The target is a RelE/ParE-family toxin from Alphaproteobacteria, the toxin half of a type II toxin-antitoxin system. The sequence used here may be one domain of a longer protein.

Target sequence: MTRALKFRPAARRNVKRLAVFLGEAPESIADALIRKLENETDRLRRTPFIGRPLRDTPLREWITRYGRSAYVIRYTVSDKAVTIVRLWHGKENRPR

The binder is a minibinder, a small helical protein of 80 residues. Both chains are numbered sequentially.

Starting design: MNEEAKKLIKKFKKESKNFKKKARKGEASKKDKEDFLKSFKDLYDSIQKLIPDEKERKKITEMILFELLDAAFVYMEHNQ

Folding the sequences together gives this model.
């Protein structure tokens, strides 16, 4: 059975900051980014352990690139779900 | 803000609400997603024509991008 994909409230709040970054880019970049995120989160659903484990936490990070930009997906894995905890643009300062 | 732009934004938010409702039920098709994305693109283009002030356009663009991304996350969560 394939794991479900879930988004924590913090990840949904990160969307607002992502929208700010995208609001300074051509409209076509938003479409491409959404498709990239769909593909990457689907990839994490099927192969969840490819992300780098964060020391002393249950968290993993998967870094994905689109053009010259990096996007970080921070997530956890259970038997039933991959849960997206946070999302960042690579230029954002993220807490450890 | 331009009254026509307000009407278009309201329509888009309603479309977003309807799309998310369908997506939460696991009933949103790939075509539903593509149609909603086209609605976003059409609105974006209209805002460029209707809103001459750059600061106002940027604020509106951020708002509609938020709606788009939120809807995309709902779709990804429920249509696997």
């Amino acid at each position: 059975m394939t794991r479900a994909l879930k988004f924590r409230p913090a990840a949904r709040r990160n969307v607002k900051r992502l929208a700010v970054f995208l609001g300074e880019a051509p409209e076509s970049i938003a479409d491409a980014l959404i498709r990239k995120l769909e593909n990457e989160t689907d990839r994490l659903r099927r192969t969840p352990f490819i992300g780098r484990p964060l020391r002393d936490t249950p968290l993993r990070e998967w870094i994905t690139r689109y053009g010259r930009s990096a996007y970080v997906i921070r997530y956890t894995v259970s038997d039933k779900a991959v849960t997206i905890v946070r999302l960042w643009h690579g230029k954002e300062n993220r807490p450890r | 803000m331009n009254e026509e732009a307000k009407k278009l934004i309201k329509k888009f938010k309603k479309e977003s609400k309807n799309f998310k409702k369908k997506a939460r039920k696991g009933e949103a098709s790939k075509k539903d997603k593509e149609d909603f994305l086209k609605s976003f693109k059409d609105l974006y283009d209209s805002i460029q024509k209707l809103i001459p002030d750059e600061k106002e356009r940027k604020k509106i663009t951020e708002m509609i991008l938020f709606e788009l991304l939120d809807a995309a996350f709902v779709y990804m969560e429920h249509n696997q």

Every pose, contact and outcome below is a structure prediction model's view of the interface; nothing was measured in a laboratory, and whether any of these designs really binds is unknown.

In the starting model, helices 2 and 3 of the binder lay against the target, and helix 3 did most of the work. Along its middle, the binder's L65, F66, L68 and L69 covered a greasy patch on the target's helices: V15, L18, A19, L22 and I34. Further along, F73 and M76 reached F7, on a target strand. Charged pairs framed this greasy core. The binder's D70 and E77 both paired with the target's R12, K58 paired with E24, and on helix 2, K33 paired with E38 and K41 with D31. At the chain's end, Q80 hydrogen-bonded to R45. This design was the first reference. Each step below changed one or two residues of the current reference and was compared with it.

The first step was Y75→A, on helix 3 of the binder, and it brought no real predicted change. Y75 had made only slight contact with the target's E38, and A75 made no steady contact at all. Elsewhere, K33 lost its salt bridge with E38, and D45 came close to E27, another acid. The likely reason for the flat result is that Y75 contributed little to begin with. The reference stayed as it was.

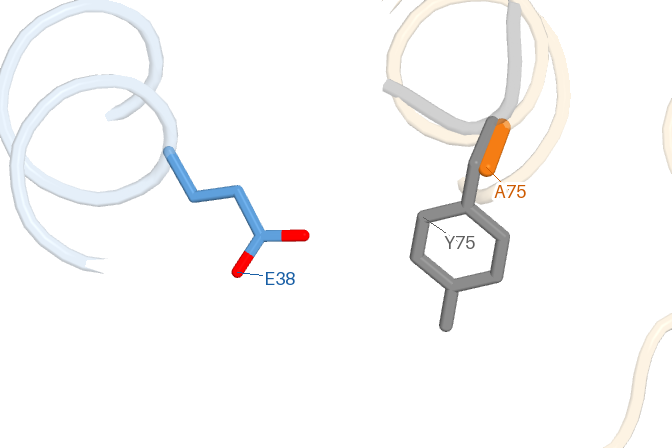
Y75→A beside the target's E38, with the old side chain in gray, the new one in orange and target residues in blue. These views use one predicted model apiece and draw its polar contacts as dashes; the text goes by what most predictions agree on, which may be fewer bonds.

The next step paired two mutations on helix 3, L69→I and M76→G. Together they gave a large predicted loss. L69 had been buried among V15, L18, A19 and I34, while M76 had touched F7 and E38. The model no longer placed the binder with confidence, so there were no new contacts to trust. Glycine has no side chain with which to replace the methionine's contacts, which may have mattered, but the pair cannot be split into separate effects. The reference was kept.

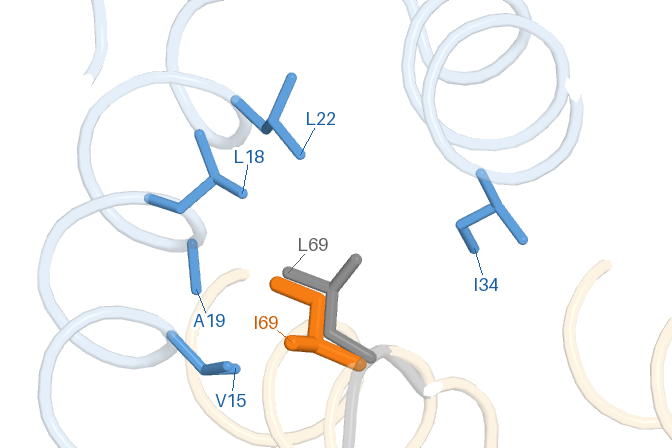
L69→I laid onto the earlier design's pose, near the target's V15, L18, A19, L22 and I34.

M76→Q then tested position 76 alone, and the result was a large predicted loss. Methionine and glutamine are similar in length, but glutamine ends in a polar amide. M76 had rested on the aromatic ring of F7 and beside E38; with Q76, the model again lost confidence in the placement. A plausible reading is that a polar group is poorly suited to a spot beside F7. The reference did not change.

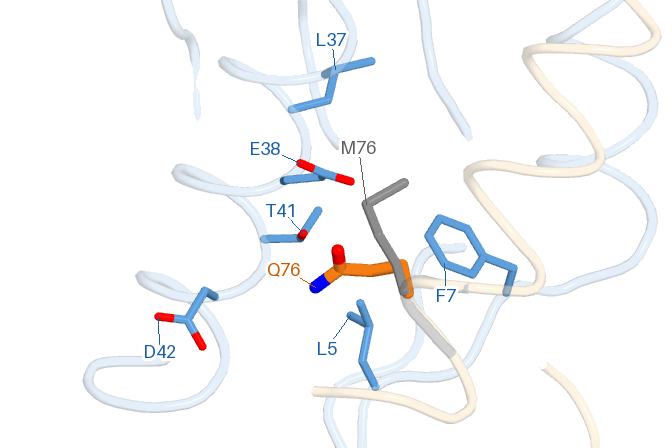
M76→Q laid onto the earlier design's pose, near the target's L5, F7, L37, E38, T41 and D42.

Two separate parts of the binder changed in the following step: Y44→A on helix 2 and E77→D near the end of helix 3. The outcome was a plain predicted loss. A44 still touched the target's E27, as Y44 had. D77 kept its hydrogen bond to the backbone of F7 and its salt bridge with R12, but lost E77's contact with K6. There were even new contacts elsewhere, E34 with R35 and F40 with A30. Both new side chains are smaller, which may have thinned the interface, though the contacts do not show which mutation was costly. The reference stood.

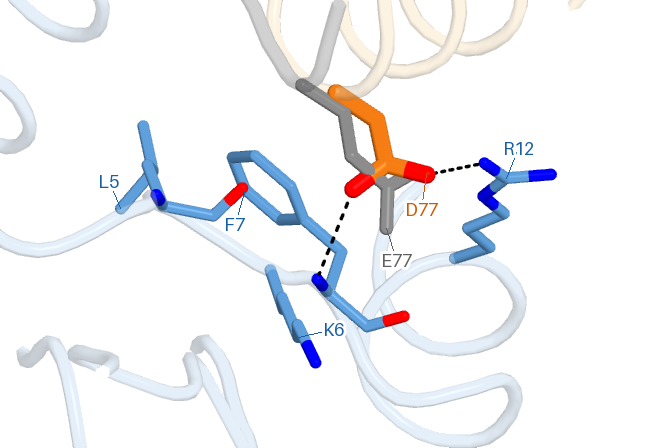
E77→D near the target's L5, K6, F7 and R12.

M76→E returned to position 76, this time with a negative charge, and again there was a large predicted loss. The methionine's neighbors were F7 and E38, and no trustworthy placement emerged for the glutamate. A likely problem is that the new acid would have sat in a greasy setting with another acid, E38, close by. The reference remained in place.

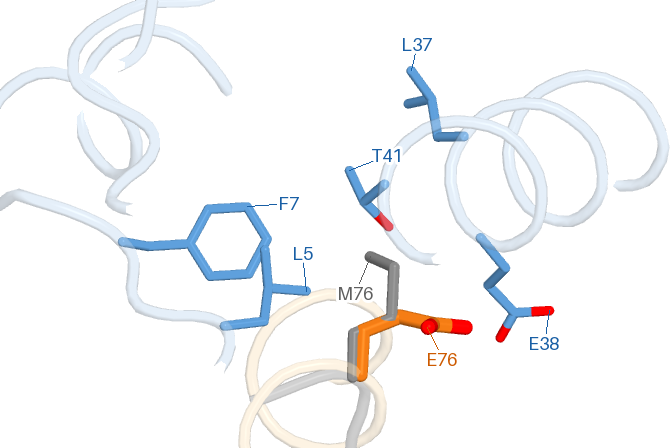
M76→E laid onto the earlier design's pose, near the target's L5, F7, L37, E38 and T41.

On helix 2, K33→G and F40→A were made together, and they produced a plain predicted loss. K33 had formed a salt bridge with the target's E38, which G33, lacking a side chain, could not form. F40 had only grazed E27, and A40 touched nothing steadily. The surroundings shifted too: Y44 moved from E27 to A25, I64 gained P26, L68 let go of I34 and L69 let go of L18. Losing the charged pair may have contributed, but the double change leaves the blame shared. The reference was unchanged.

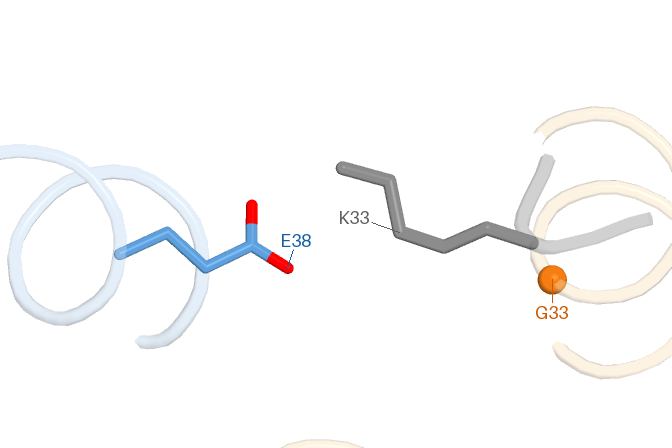
K33→G near the target's E38.

K7→E reversed a charge on helix 1, with no real predicted change. Neither the lysine nor the glutamate had any steady contact with the target. The simplest inference is that this residue lies outside the interface, so even a full charge reversal there had little to act on. The reference was not replaced.

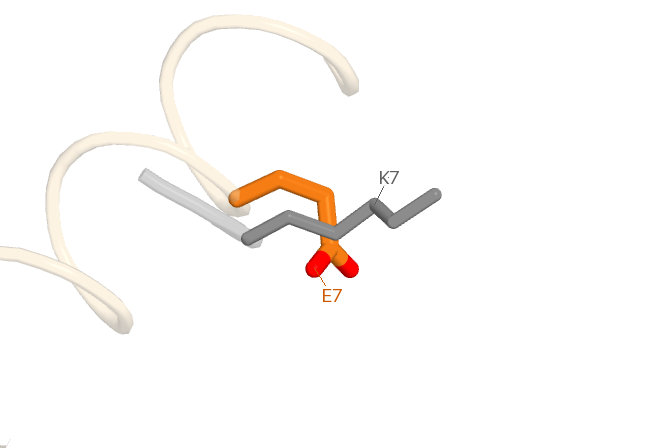
K7→E on helix 1, with no target residue close enough to be drawn.

F66→Y and E77→K, both on helix 3, came next as a pair, and the result was a large predicted loss. F66 had covered V15 and K16. E77 had done several jobs at once: it touched K6 and F7, hydrogen-bonded to the backbone of F7, and formed a salt bridge with R12. The model had no confidence in where the new pair would sit. Turning E77 into a lysine would place positive charge where the target already has K6 and R12, a probable source of trouble, but the part played by F66→Y cannot be separated. The reference carried on.

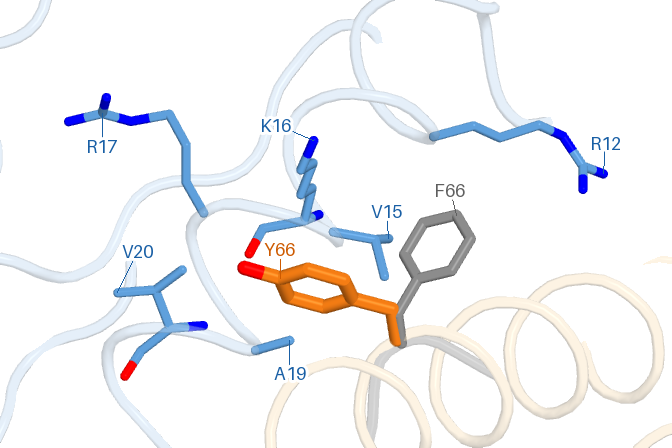
F66→Y laid onto the earlier design's pose, near the target's R12, V15, K16, R17, A19 and V20.

K41→E, on helix 2, was a single charge reversal, and it gave a plain predicted loss. K41 had formed a salt bridge with the target's D31. E41 had no such partner and instead came close to E27, a residue of the same charge. Trading attraction for repulsion is a reasonable explanation. The reference held.

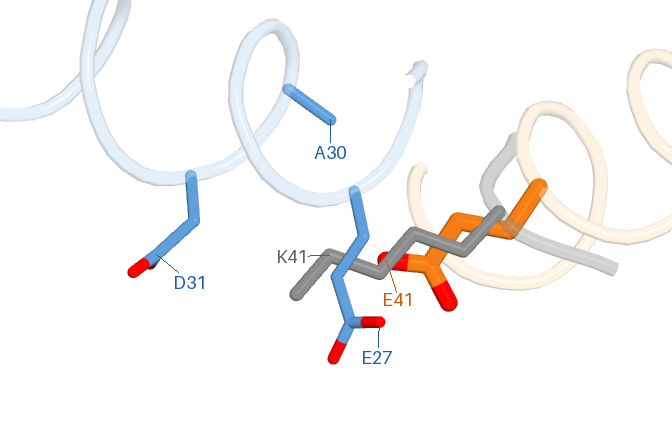
K41→E near the target's E27, A30 and D31.

Two large aromatic residues entered helix 3 in the next step, D70→W and M76→F, with a large predicted loss. D70 had paired with the target's R12, and M76 had touched F7 and E38. No confident placement was found for the new residues. Tryptophan cannot replace the aspartate's negative charge, which is one likely cost. Whether phenylalanine alone would have served at position 76 is left open. The reference stayed.

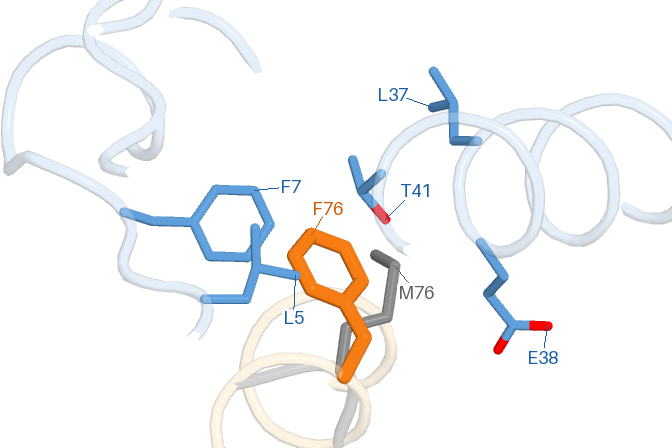
M76→F laid onto the earlier design's pose, near the target's L5, F7, L37, E38 and T41.

L68→N put a polar side chain on helix 3 where a leucine had been, and it brought a large predicted gain. At first sight the local contacts got weaker: L68 had rested against the target's I34, whereas N68 only brushed A30 and I34. Its neighbors rearranged, however. F40 gained P26, F66 exchanged V15 for V20, and L69 gained K16, while L65 gave up A19 and L22. Perhaps position 68 lies at the edge of the greasy core, where a polar group is welcome, but the contacts alone do not account for so large an effect. The design with N68 became the new reference.

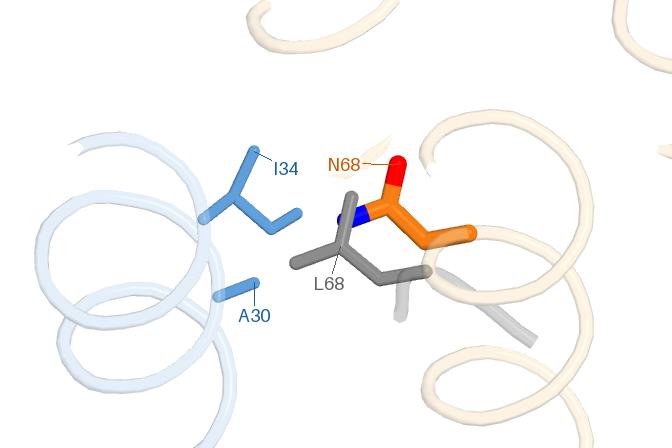
L68→N near the target's A30 and I34.

From this new reference, K41→R and Y44→W were made together on helix 2, giving a large predicted loss. In the reference, K41 touched E27 and kept its salt bridge with D31, and Y44 lay against P26 and E27. Arginine keeps the positive charge and tryptophan stays aromatic, yet the model could not settle on a placement. Both new side chains are bulkier, so crowding is possible, but neither mutation can be singled out. The reference remained the N68 design.

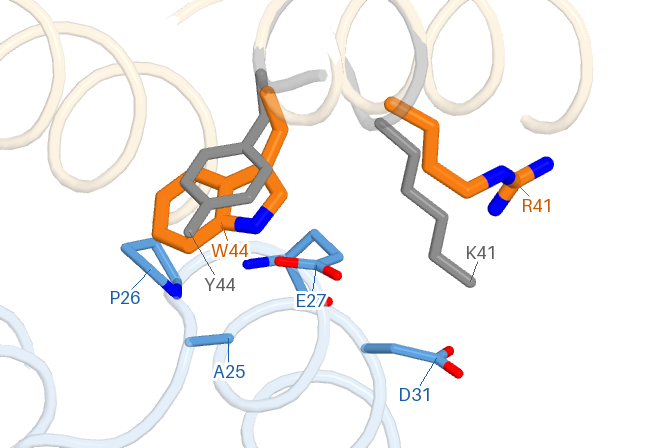
Y44→W and K41→R laid onto the earlier design's pose, near the target's A25, P26, E27 and D31.

E62→F and F66→D, one helical turn apart on helix 3, swapped the places of an acid and a phenylalanine. The result was a plain predicted loss. F62 still touched V20, as E62 had. D66 kept contact with K16 and added a salt bridge to it, but lost the phenylalanine's contact with V20. The new charged pair evidently did not make up for what the two mutations cost together, perhaps because greasy surface was given up at position 66. The reference was retained.

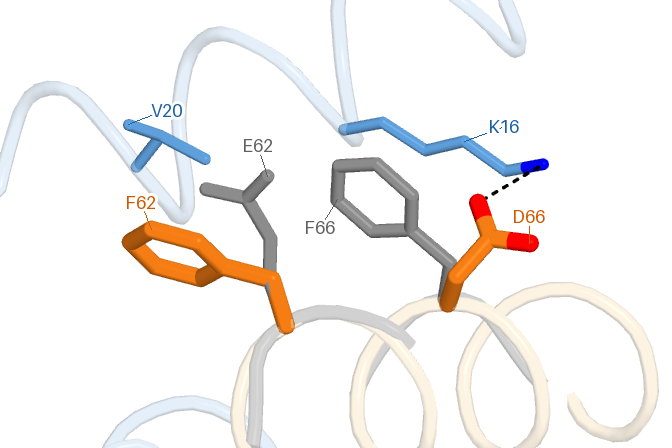
F66→D and E62→F near the target's K16 and V20.

Two leucines in the core of helix 3 were then changed together, L65→M and L69→F, and a large predicted loss followed. L65 had rested on the target's P26, and L69 on K16 and I34. All the side chains involved are greasy, so polarity is not the issue. A mismatch of shape and size is the more likely one, but with no confident placement the contacts cannot confirm it, nor say which leucine mattered more. The reference did not move.

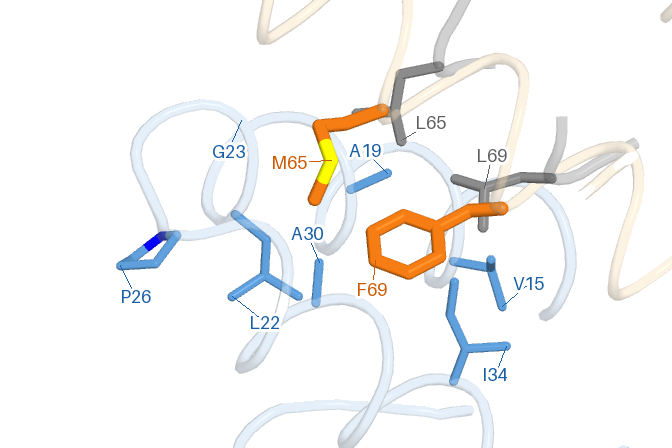
L69→F and L65→M near the target's V15, A19, L22, G23, P26, A30 and I34.

Y44→D tested position 44 on helix 2 by itself, with a large predicted loss. Y44 had spread over P26 and E27. D44 stayed near E27 but lost P26, and it put two negative charges close together. K41 also lost its contact with E27, although L69 picked up V15. Repulsion from E27, along with the loss of the aromatic ring, probably explains the drop. The reference was kept.

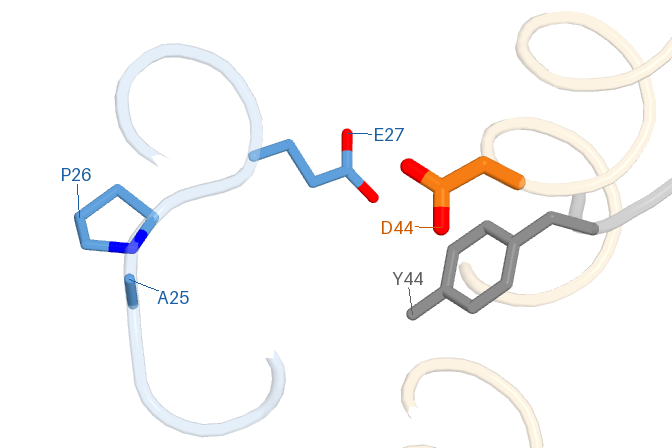
Y44→D near the target's A25, P26 and E27.

F66→G stripped the side chain from position 66 alone, and this too was a large predicted loss. The phenylalanine had covered K16 and V20; glycine could cover neither, and the model's confidence in the pose disappeared. The inference is that the ring's bulk was needed here. The reference was unaltered.

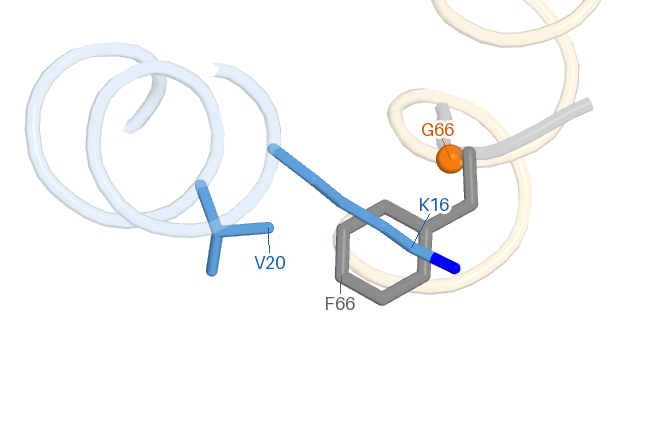
F66→G near the target's K16 and V20.

D70→L replaced an acid on helix 3 with a greasy residue of similar size, and the outcome was a large predicted loss. In this reference D70 paired with the target's K16, rather than with R12 as at the start. L70 only skimmed V15, and the whole pose shifted: L65 gained L22, and F66 and L69 gained V15, while F40 and Y44 lost P26 and K41 lost E27. The extra greasy contacts evidently did not compensate, probably because the negative charge had no replacement. The reference was left alone.

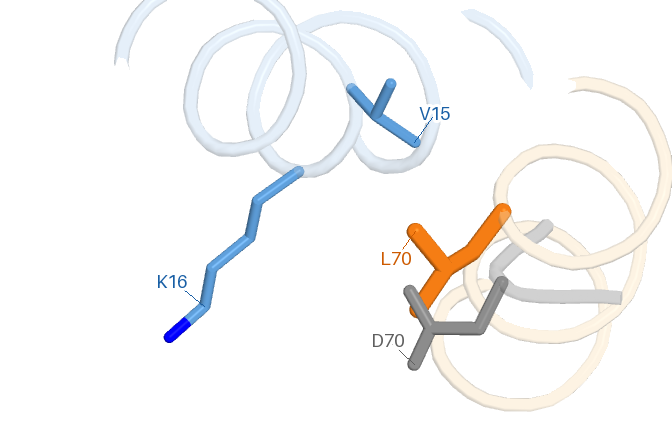
D70→L near the target's V15 and K16.

The last step combined A72→I on helix 3 with Q80→M at the chain's end, and it gave a plain predicted gain. A72 already touched the target's I34, and I72 kept that contact with a larger greasy side chain. Q80 had hydrogen-bonded to R45. M80 held on to R45 through its own backbone and laid its side chain against E38. The only listed loss was F40's contact with E27. More greasy surface beside I34 is a plausible benefit, but the two mutations were not tested apart. This design became the reference.

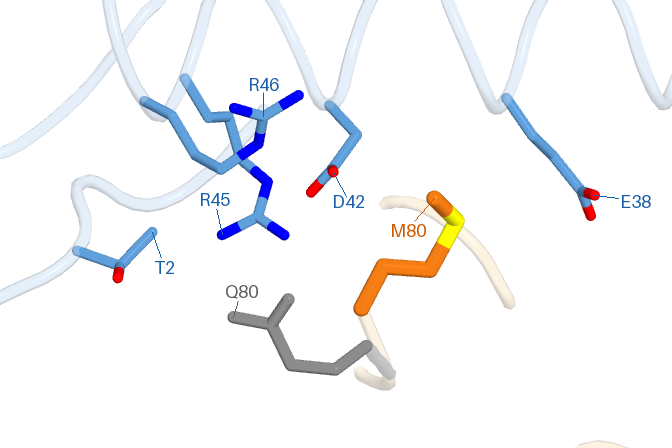
Q80→M near the target's T2, E38, D42, R45 and R46.

That made it the best design overall, a large predicted gain over the start, with three mutations: L68→N, A72→I and Q80→M.

Final design: MNEEAKKLIKKFKKESKNFKKKARKGEASKKDKEDFLKSFKDLYDSIQKLIPDEKERKKITEMILFENLDAIFVYMEHNM

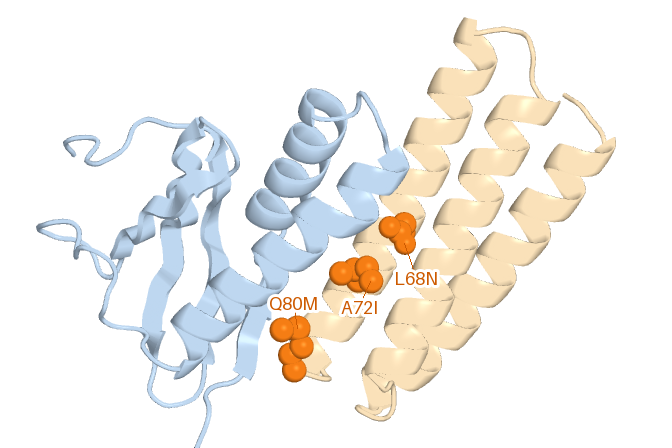
The whole final complex, with the target in pale blue, the binder in pale orange and the side chains that differ from the start as orange spheres.

What does this target want from a binder? The predictions favor a helix with a greasy face, bordered by charges that answer the target's own. On the binder's helix 3, position 76 calls for methionine, which in the final model reaches L5, F7, L37, E38 and T41. Glutamine and glutamate each failed there alone in the predictions; glycine and phenylalanine appeared only in losing pairs. Position 66 needs bulk over K16 and V20, since glycine alone was costly; tyrosine and aspartate fared poorly too, but in company. Leucines at 65 and 69 are the safe choice, although their replacements were never tested singly. Isoleucine at 72, against I34, belongs to a winning pair, so its own share is unknown.

Charge matters just as much. The target's R12 and K16 favor acids at binder positions 70 and 77: leucine at 70 was costly by itself, while the evidence at 77 comes only from pairs. On helix 2, the target's acids E27, D31 and E38 favor lysine at 41 and probably at 33, and a tyrosine at 44, where aspartate did badly alone. New acids facing E27 or E38 are best avoided, as are polar groups beside F7. Yet polar is not always worse: asparagine at 68, near A30 and I34, came with the largest single predicted gain. Finally, positions 7 and 75 appear free to vary, at least for the one mutation tried at each.